# Minibinder mutants against an Lrp/AsnC family regulator

The target is an Lrp/AsnC family transcriptional regulator from Sphingomonadales (regulator for asnA, asnC and gidA), or possibly one domain of it.

Target sequence: MTAEAYQFDALDRQIVALLKQDGRITNQEIGVQVGATRAMVGARVQRMTECGALRIVAAADFSAYDYNLLIALGIKVTGRSAHDVAAELARLPEMFAVHTVTGAHQIEALVAVHEFGELAKTVMPALLKIEGLGEIDVAIATDIMTYNFDVGISR

Starting minibinder, 90 residues: MTRRVPSEEIIEKVRERMAAGELVVMFPLPGRDGELVMFAVDPDSRLYVVEDDELREISPDEFSALVHGWRLLSVRVDDRGRAEVRLRPA

Folding the sequences together gives this model.
Amino acid sequence: MTAEAYQFDALDRQIVALLKQDGRITNQEIGVQVGATRAMVGARVQRMTECGALRIVAAADFSAYDYNLLIALGIKVTGRSAHDVAAELARLPEMFAVHTVTGAHQIEALVAVHEFGELAKTVMPALLKIEGLGEIDVAIATDIMTYNFDVGISR
Amino acid sequence: MTRRVPSEEIIEKVRERMAAGELVVMFPLPGRDGELVMFAVDPDSRLYVVEDDELREISPDEFSALVHGWRLLSVRVDDRGRAEVRLRPA
Repeated sequence: MTAEAYQFDALDRQIVALLKQDGRITNQEIGVQVGATRAMVGARVQRMTECGALRIVAAADFSAYDYNLLIALGIKVTGRSAHDVAAELARLPEMFAVHTVTGAHQIEALVAVHEFGELAKTVMPALLKIEGLGEIDVAIATDIMTYNFDVGISR
Repeated sequence: MTRRVPSEEIIEKVRERMAAGELVVMFPLPGRDGELVMFAVDPDSRLYVVEDDELREISPDEFSALVHGWRLLSVRVDDRGRAEVRLRPA
């Protein structure tokens, strides 16, 4: 699905309308209002965000902290080109930035997650599938970054 | 029986302890049975697991036994108060 070609359906439009009204609304709350599961709502938001049809910047507060994490990864690479491994990492939707570096690690990556548990449910299992990953340093931000909720619809 | 996603009340309790300087960070990792397991680190680099709305201090071996696919190598809190959790695939 290309970023500029995403076609909004009725469910997508309902989700976006609710997000515009309330930047703190959860996927579960959206699901109750539109008659969809939390998982269906999350998948739609993720696809719209990944293709560039929707940009979400959530306002930071402590209740949203568990769903808006910025995580820095330092990744050692063994037995493969750091460039090739970095390219595989960059294909993961949660990777905000991936670049090769010199020093103790060969790759630094910045992971942004929007749902509680996404690190455990999606990111960490996906990392296990990448051949050549060695030691990983996980540095989790201790300060909440302020996000502004800004929802764009491409039509 | 299984660890579950922490309640809003436990999250608020942890936030208060972080604001008081008693904890540095809380984070989730995958458990052995497909569940989420929540961990926390304090300023002295002690590692805790969230169980039944309480924090229990654990060793690196206990951490590795609780987490699917990852082995804990070390936990450190740096001089800026940031937690560094070093893992490798098991």

All structures and binding changes here are computed predictions, not measurements.

## Strand 6 and helix 1

Q: Can you tell me whether E84→H, in the binder's strand 6, improves or worsens predicted binding to the target?

A: It improves it greatly. The binder's E84 only grazes target V138, whereas H84 hydrogen-bonds to target D137 and rests against both D137 and A139. The pose shifts, and binder R86 gains a salt bridge to target E135, though it also comes near the target's like-charged K76. Replacing a negative charge with a ring that can donate a hydrogen bond probably suits this acidic target strand. The mutant becomes the parent sequence, the best design so far and the basis for further mutations.

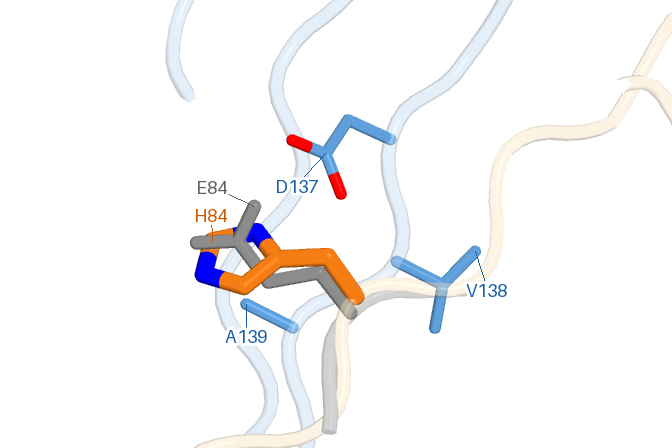
E84→H with the old binder laid onto the new pose, showing the old side chain in gray, the new one in orange and target D137, V138 and A139 in blue. Each close-up shows one of several predicted models, with close polar atoms joined by dashes; the text goes by what most predictions agree on, which may be fewer bonds.

Q: Gain, loss or no change from E8→N, in the binder's helix 1?

A: No change is predicted. Neither E8 nor N8 keeps a steady contact with the target, so removing this charge appears to matter little to the interface. The parent sequence keeps E8.

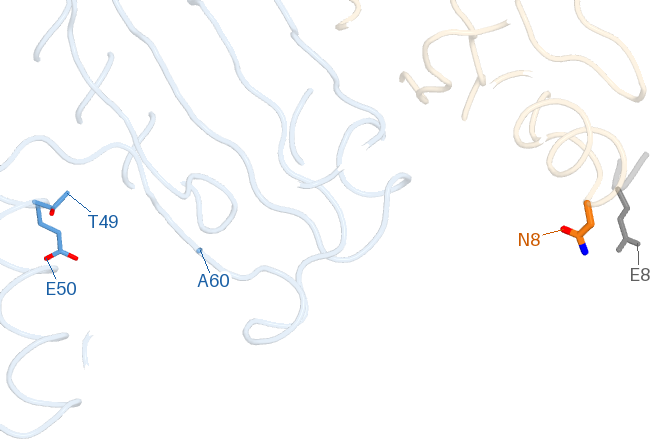
E8→N, shown with target T49, E50 and A60.

## Strands 1 and 6

Q: I'm curious whether P28→R, in binder strand 1, leaves the target bound more firmly than the parent sequence does.

A: No, far less firmly, by the prediction. P28 nestles against target F116 and A120, while R28 instead forms a salt bridge with target E115. Binder F27 picks up target F116, but binder P30 loses target M124 and binder M38 loses F116. A compact, nonpolar ring seems to fit this patch better than a long, charged side chain, even one that finds a partner. The mutation is dropped.

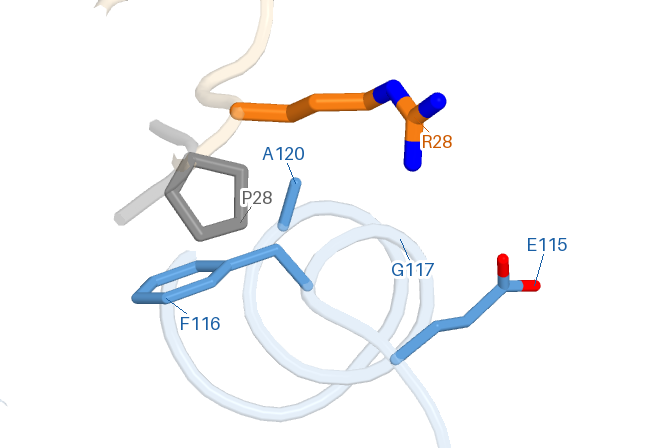
P28→R, shown with target E115, F116, G117 and A120.

Q: Does A83→V + H84→E, both in binder strand 6, weaken binding?

A: Yes, it does, and the predicted loss is large. Position 83 keeps its backbone hydrogen bond to target I140. At 84, the hydrogen bond to target D137 and the packing against A139 disappear, leaving a negative charge beside D137. Binder R86 switches its salt bridge from target E135 to D137, and binder R88 now touches E135.

Undoing the favorable E84→H mutation could account for the loss, although the effect of V83 cannot be separated out. The parent sequence keeps A83 and H84.

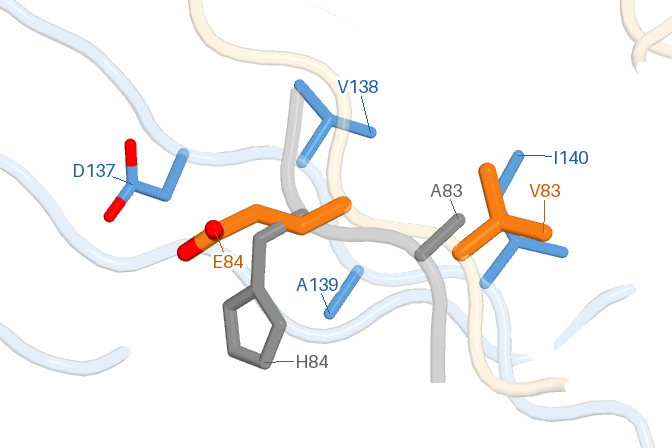
A83→V + H84→E, shown with target D137, V138, A139 and I140.

Q: Can you tell me whether P89→A, at the end of binder strand 6, improves or worsens binding?

A: Neither; it looks neutral in the prediction. P89 lies against target L128, which the smaller A89 scarcely reaches, and the pose shifts. That nonpolar contact apparently contributes little. P89 stays in the parent sequence.

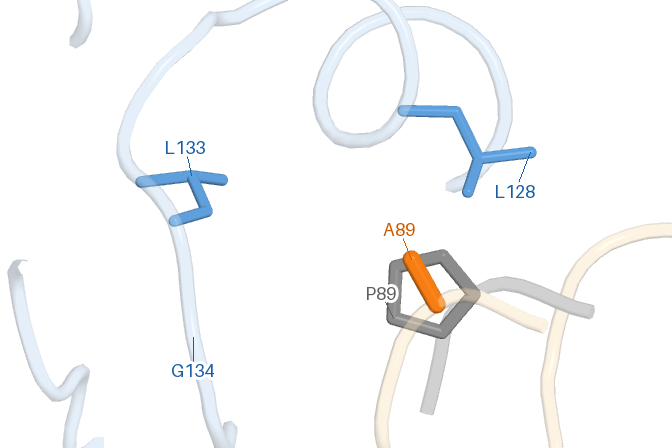
P89→A, shown with target L128, L133 and G134.

Q: Gain, loss or no change from F27→V + P30→V, both in binder strand 1?

A: A predicted loss. F27 leans on target I140, but the shorter V27 has no lasting target contact. P30 touches target A120 and M124, whereas V30, in a shifted pose, touches A120 and K121. Less coverage of the hydrophobic I140 and M124 is a plausible cause, but either mutation could be responsible. Neither is kept.

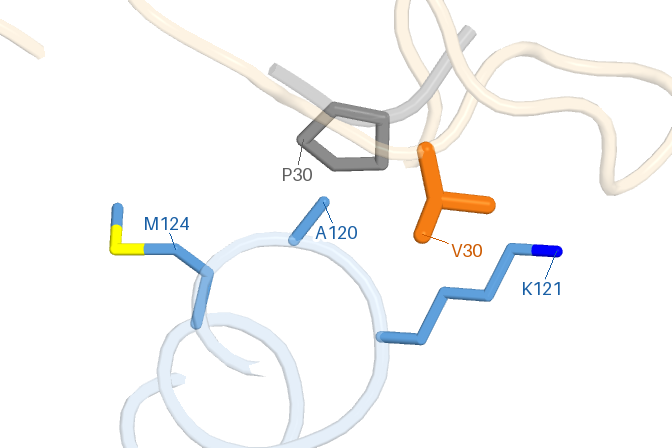
P30→V, shown with target A120, K121 and M124.

Q: I would appreciate your insight on V85→L, in binder strand 6: does it leave the target bound more firmly than the parent sequence does?

A: Yes, more firmly, as modelled. Both residues make the same backbone hydrogen bond to target V138. Elsewhere, binder L36 gains contact with target F116, and binder R86 is no longer close to the positive charge of target K76. The larger leucine may adjust how the binder's sheet sits, though its own contacts do not explain the gain. L85 joins H84 in the parent sequence.

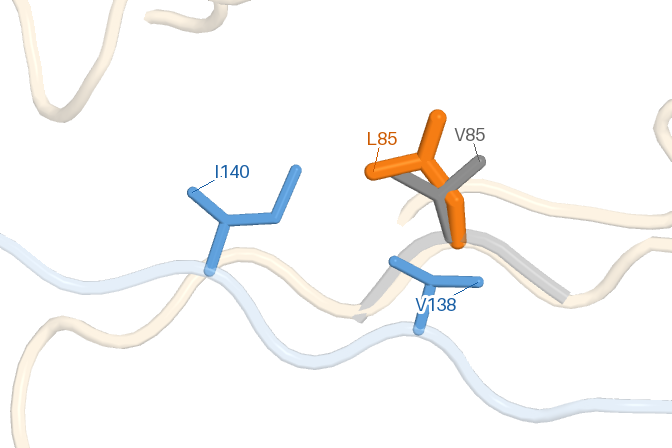
V85→L, shown with target V138 and I140.

## Strands 1 and 5 and a neighboring loop

Q: Does V25→L + H68→L, in the binder's strand 1 and the loop before strand 5, weaken binding?

A: Yes, predicted binding falls sharply. Position 25 still contacts target I140, and position 68 still only brushes target L128. However, the pose shifts, separating binder L36 from target F116, binder R82 from target A141, and the packing of binder L87 from target I136. Extra bulk at 25 might push the sheet out of place, but L68 could also be the cause. Both mutations are discarded.

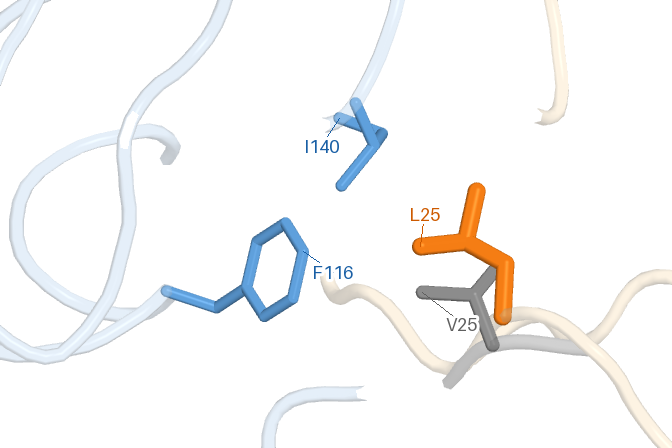
V25→L with the old binder laid onto the new pose, shown with target F116 and I140.

Q: Can you tell me whether W70→M, in binder strand 5, improves or worsens binding?

A: It worsens predicted binding by a wide margin. W70 spans target M124, L127, L128 and I136, bridging a helix and a strand, while M70 reaches only M124 and L128. Strand 6 rearranges too: binder L87 trades its packing on target I136 for V138, binder P89 trades target L128 for L133, and binder H84 stops packing against target D137. Methionine is hydrophobic, but probably too slender to replace tryptophan's broad ring. W70 is retained.

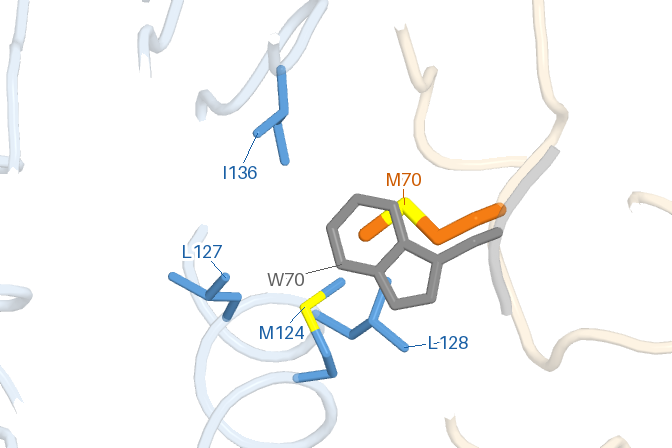
W70→M, shown with target M124, L127, L128 and I136.

Q: Gain, loss or no change from V24→Q, in binder strand 1?

A: No change in computed binding. Either side chain makes only glancing contact with target T142, which may be why a polar residue is tolerated. The pose shifts, with binder L36 leaving target F116 and G117 and binder M38 leaving F116, at no evident cost. The parent sequence is unchanged.

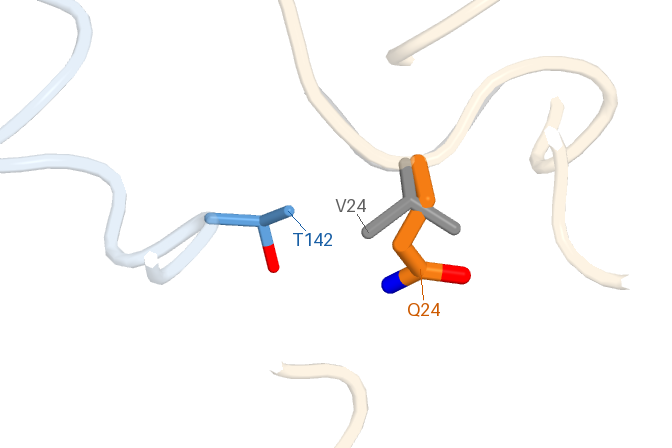
V24→Q with the old binder laid onto the new pose, shown with target T142.

Q: I'm curious whether W70→D, in binder strand 5, leaves the target bound more firmly than the parent sequence does.

A: No, it is expected to bind far less firmly. The mutant cannot be placed reliably on the target, so there are no new contacts to interpret. W70 covers target M124, L127, L128 and I136, and a short, charged aspartate would presumably leave that patch unfilled while being costly to bury. Together with the methionine mutant, this suggests that both size and nonpolar character matter here. W70 stays.

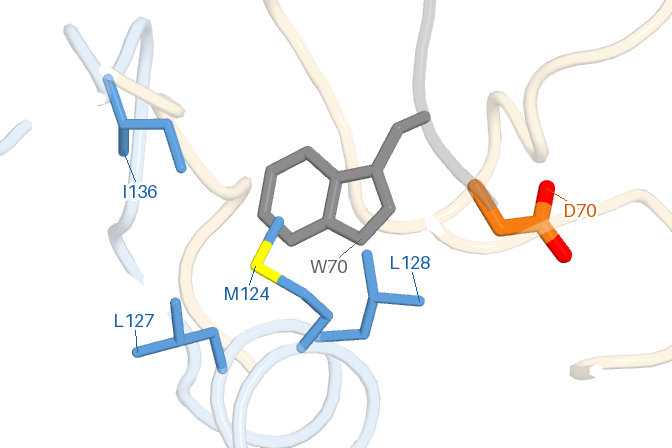
W70→D with the mutant laid onto the earlier pose, shown with target M124, L127, L128 and I136.

## Helix 1 and the binding face of the sheet

Q: Does M18→S + P89→F, in the binder's helix 1 and strand 6, weaken binding?

A: Yes, it does, by a large predicted amount. M18 skims target T142, and S18 skims target M145 instead. Where P89 contacts only target L128, F89 reaches L127, L128 and L133. Binder P28 gains target L119, but binder L36 loses target F116, and binder L87 moves its packing from target I136 to V138.

More contact at one position evidently does not guarantee a better interface. The phenyl ring may crowd the patch that binder W70 occupies, or serine may unsettle the packing of helix 1; this mutant cannot distinguish the two. Neither mutation is carried forward.

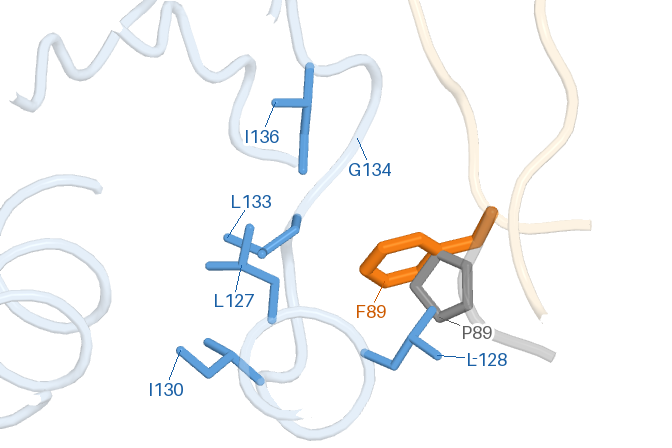
P89→F, shown with target L127, L128, I130, L133, G134 and I136.

Q: Can you tell me whether L73→R, in binder strand 5, improves or worsens binding?

A: Neither; the predicted effect is neutral. L73 rests against target E135, and R73 turns that contact into a salt bridge, while binder P28 gains target Y67 and L119. Since binder R86 already pairs with E135, a second positive partner may add little. The parent sequence keeps L73.

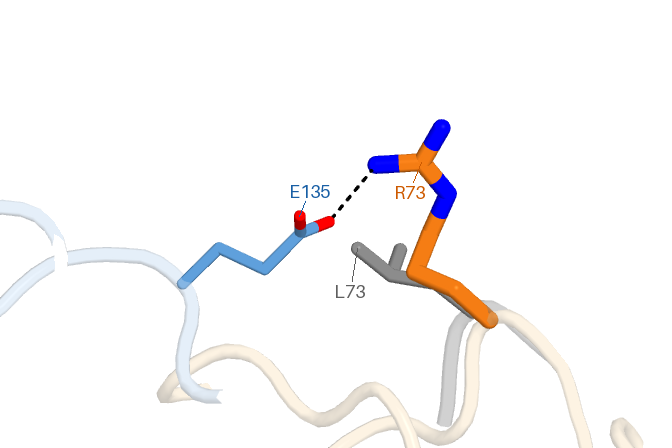
L73→R, shown with target E135.

Q: Gain, loss or no change from V24→T + L29→M, both in binder strand 1?

A: A predicted gain. T24, like valine, hardly reaches target T142. L29 contacts target L119 and M124, while M29 keeps only M124. Around them, binder I11 gains target Y65, binder P28 gains target L119, binder L36 moves from target F116 to A120, and binder P89 loses target L128.

Flexible methionine may let its neighbors settle against the target helix. The neutral V24→Q mutant hints that position 29 matters more, but neither mutation is tested alone. Both enter the parent sequence.

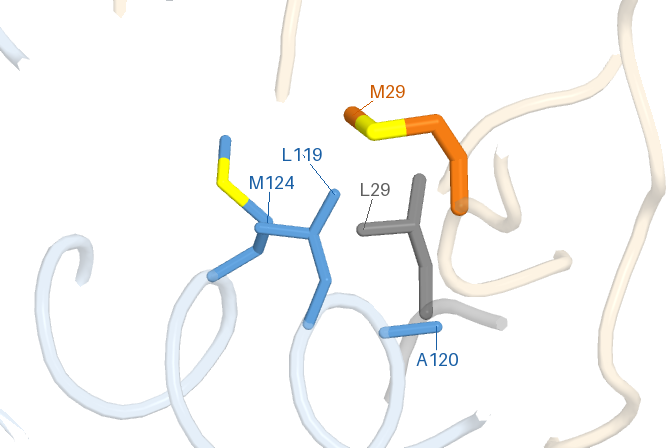
L29→M, shown with target L119, A120 and M124.

Q: I would welcome your view on L36→P, in binder strand 2: does it leave the target bound more firmly than the parent sequence does?

A: No, about as firmly, by the prediction. P36 preserves leucine's contacts with target A120 and K121 and adds target F62. Meanwhile, binder V25 loses target T142 and binder R88 loses target E135. Proline often disrupts a strand, but here it seems tolerated, and the contacts gained and lost may balance. L36 is kept.

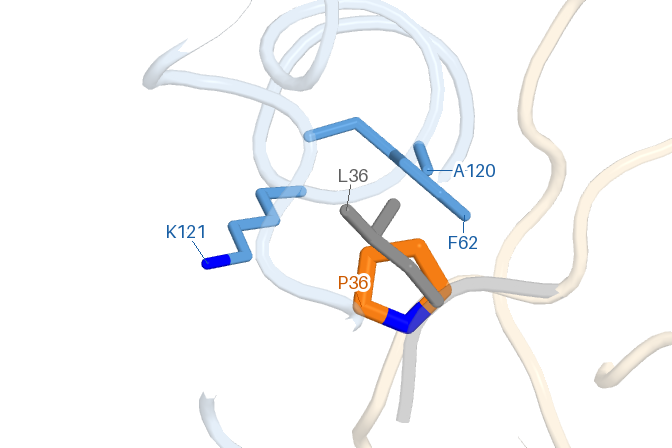
L36→P with the old binder laid onto the new pose, shown with target F62, A120 and K121.

## The whole interface

The best design of the series carries V24→T + L29→M + E84→H + V85→L and is predicted to bind far better than the starting minibinder, with a confidently modelled interface.

Final sequence: MTRRVPSEEIIEKVRERMAAGELTVMFPMPGRDGELVMFAVDPDSRLYVVEDDELREISPDEFSALVHGWRLLSVRVDDRGRAHLRLRPA

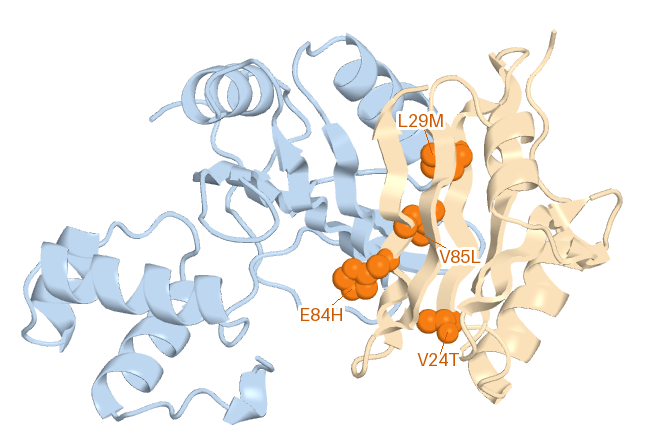
The final complex, with the target in pale blue, the binder in pale orange and the side chains that differ from the start as orange spheres.

The predictions favor a binder that pairs a strand with the target and covers the hydrophobic surface beside it. Binder A83, L85 and L87 make backbone hydrogen bonds to target I140, V138 and I136, with leucine preferred over valine at 85. The acidic side chains on that target strand call for compatible partners: histidine at binder 84 hydrogen-bonds to D137, and arginine at 86 pairs with E135. Glutamate at 84 is best avoided.

Against the target helix, the predictions favor a large aromatic residue at binder 70, where tryptophan far outperforms methionine and aspartate, and a compact proline over arginine at 28. Binder F27, M29 and P30 extend the nonpolar cover across target I140, M124 and A120, with M29 favored in combination with T24. The pairs F27→V + P30→V, V25→L + H68→L and M18→S + P89→F are disfavored, though no single member can be blamed.

The single mutations at binder 8, 24, 36, 73 and 89 leave predicted binding about the same. A new salt bridge is not enough to improve it at either 28 or 73, so the predictions favor preserving the close nonpolar fit over adding charge pairs.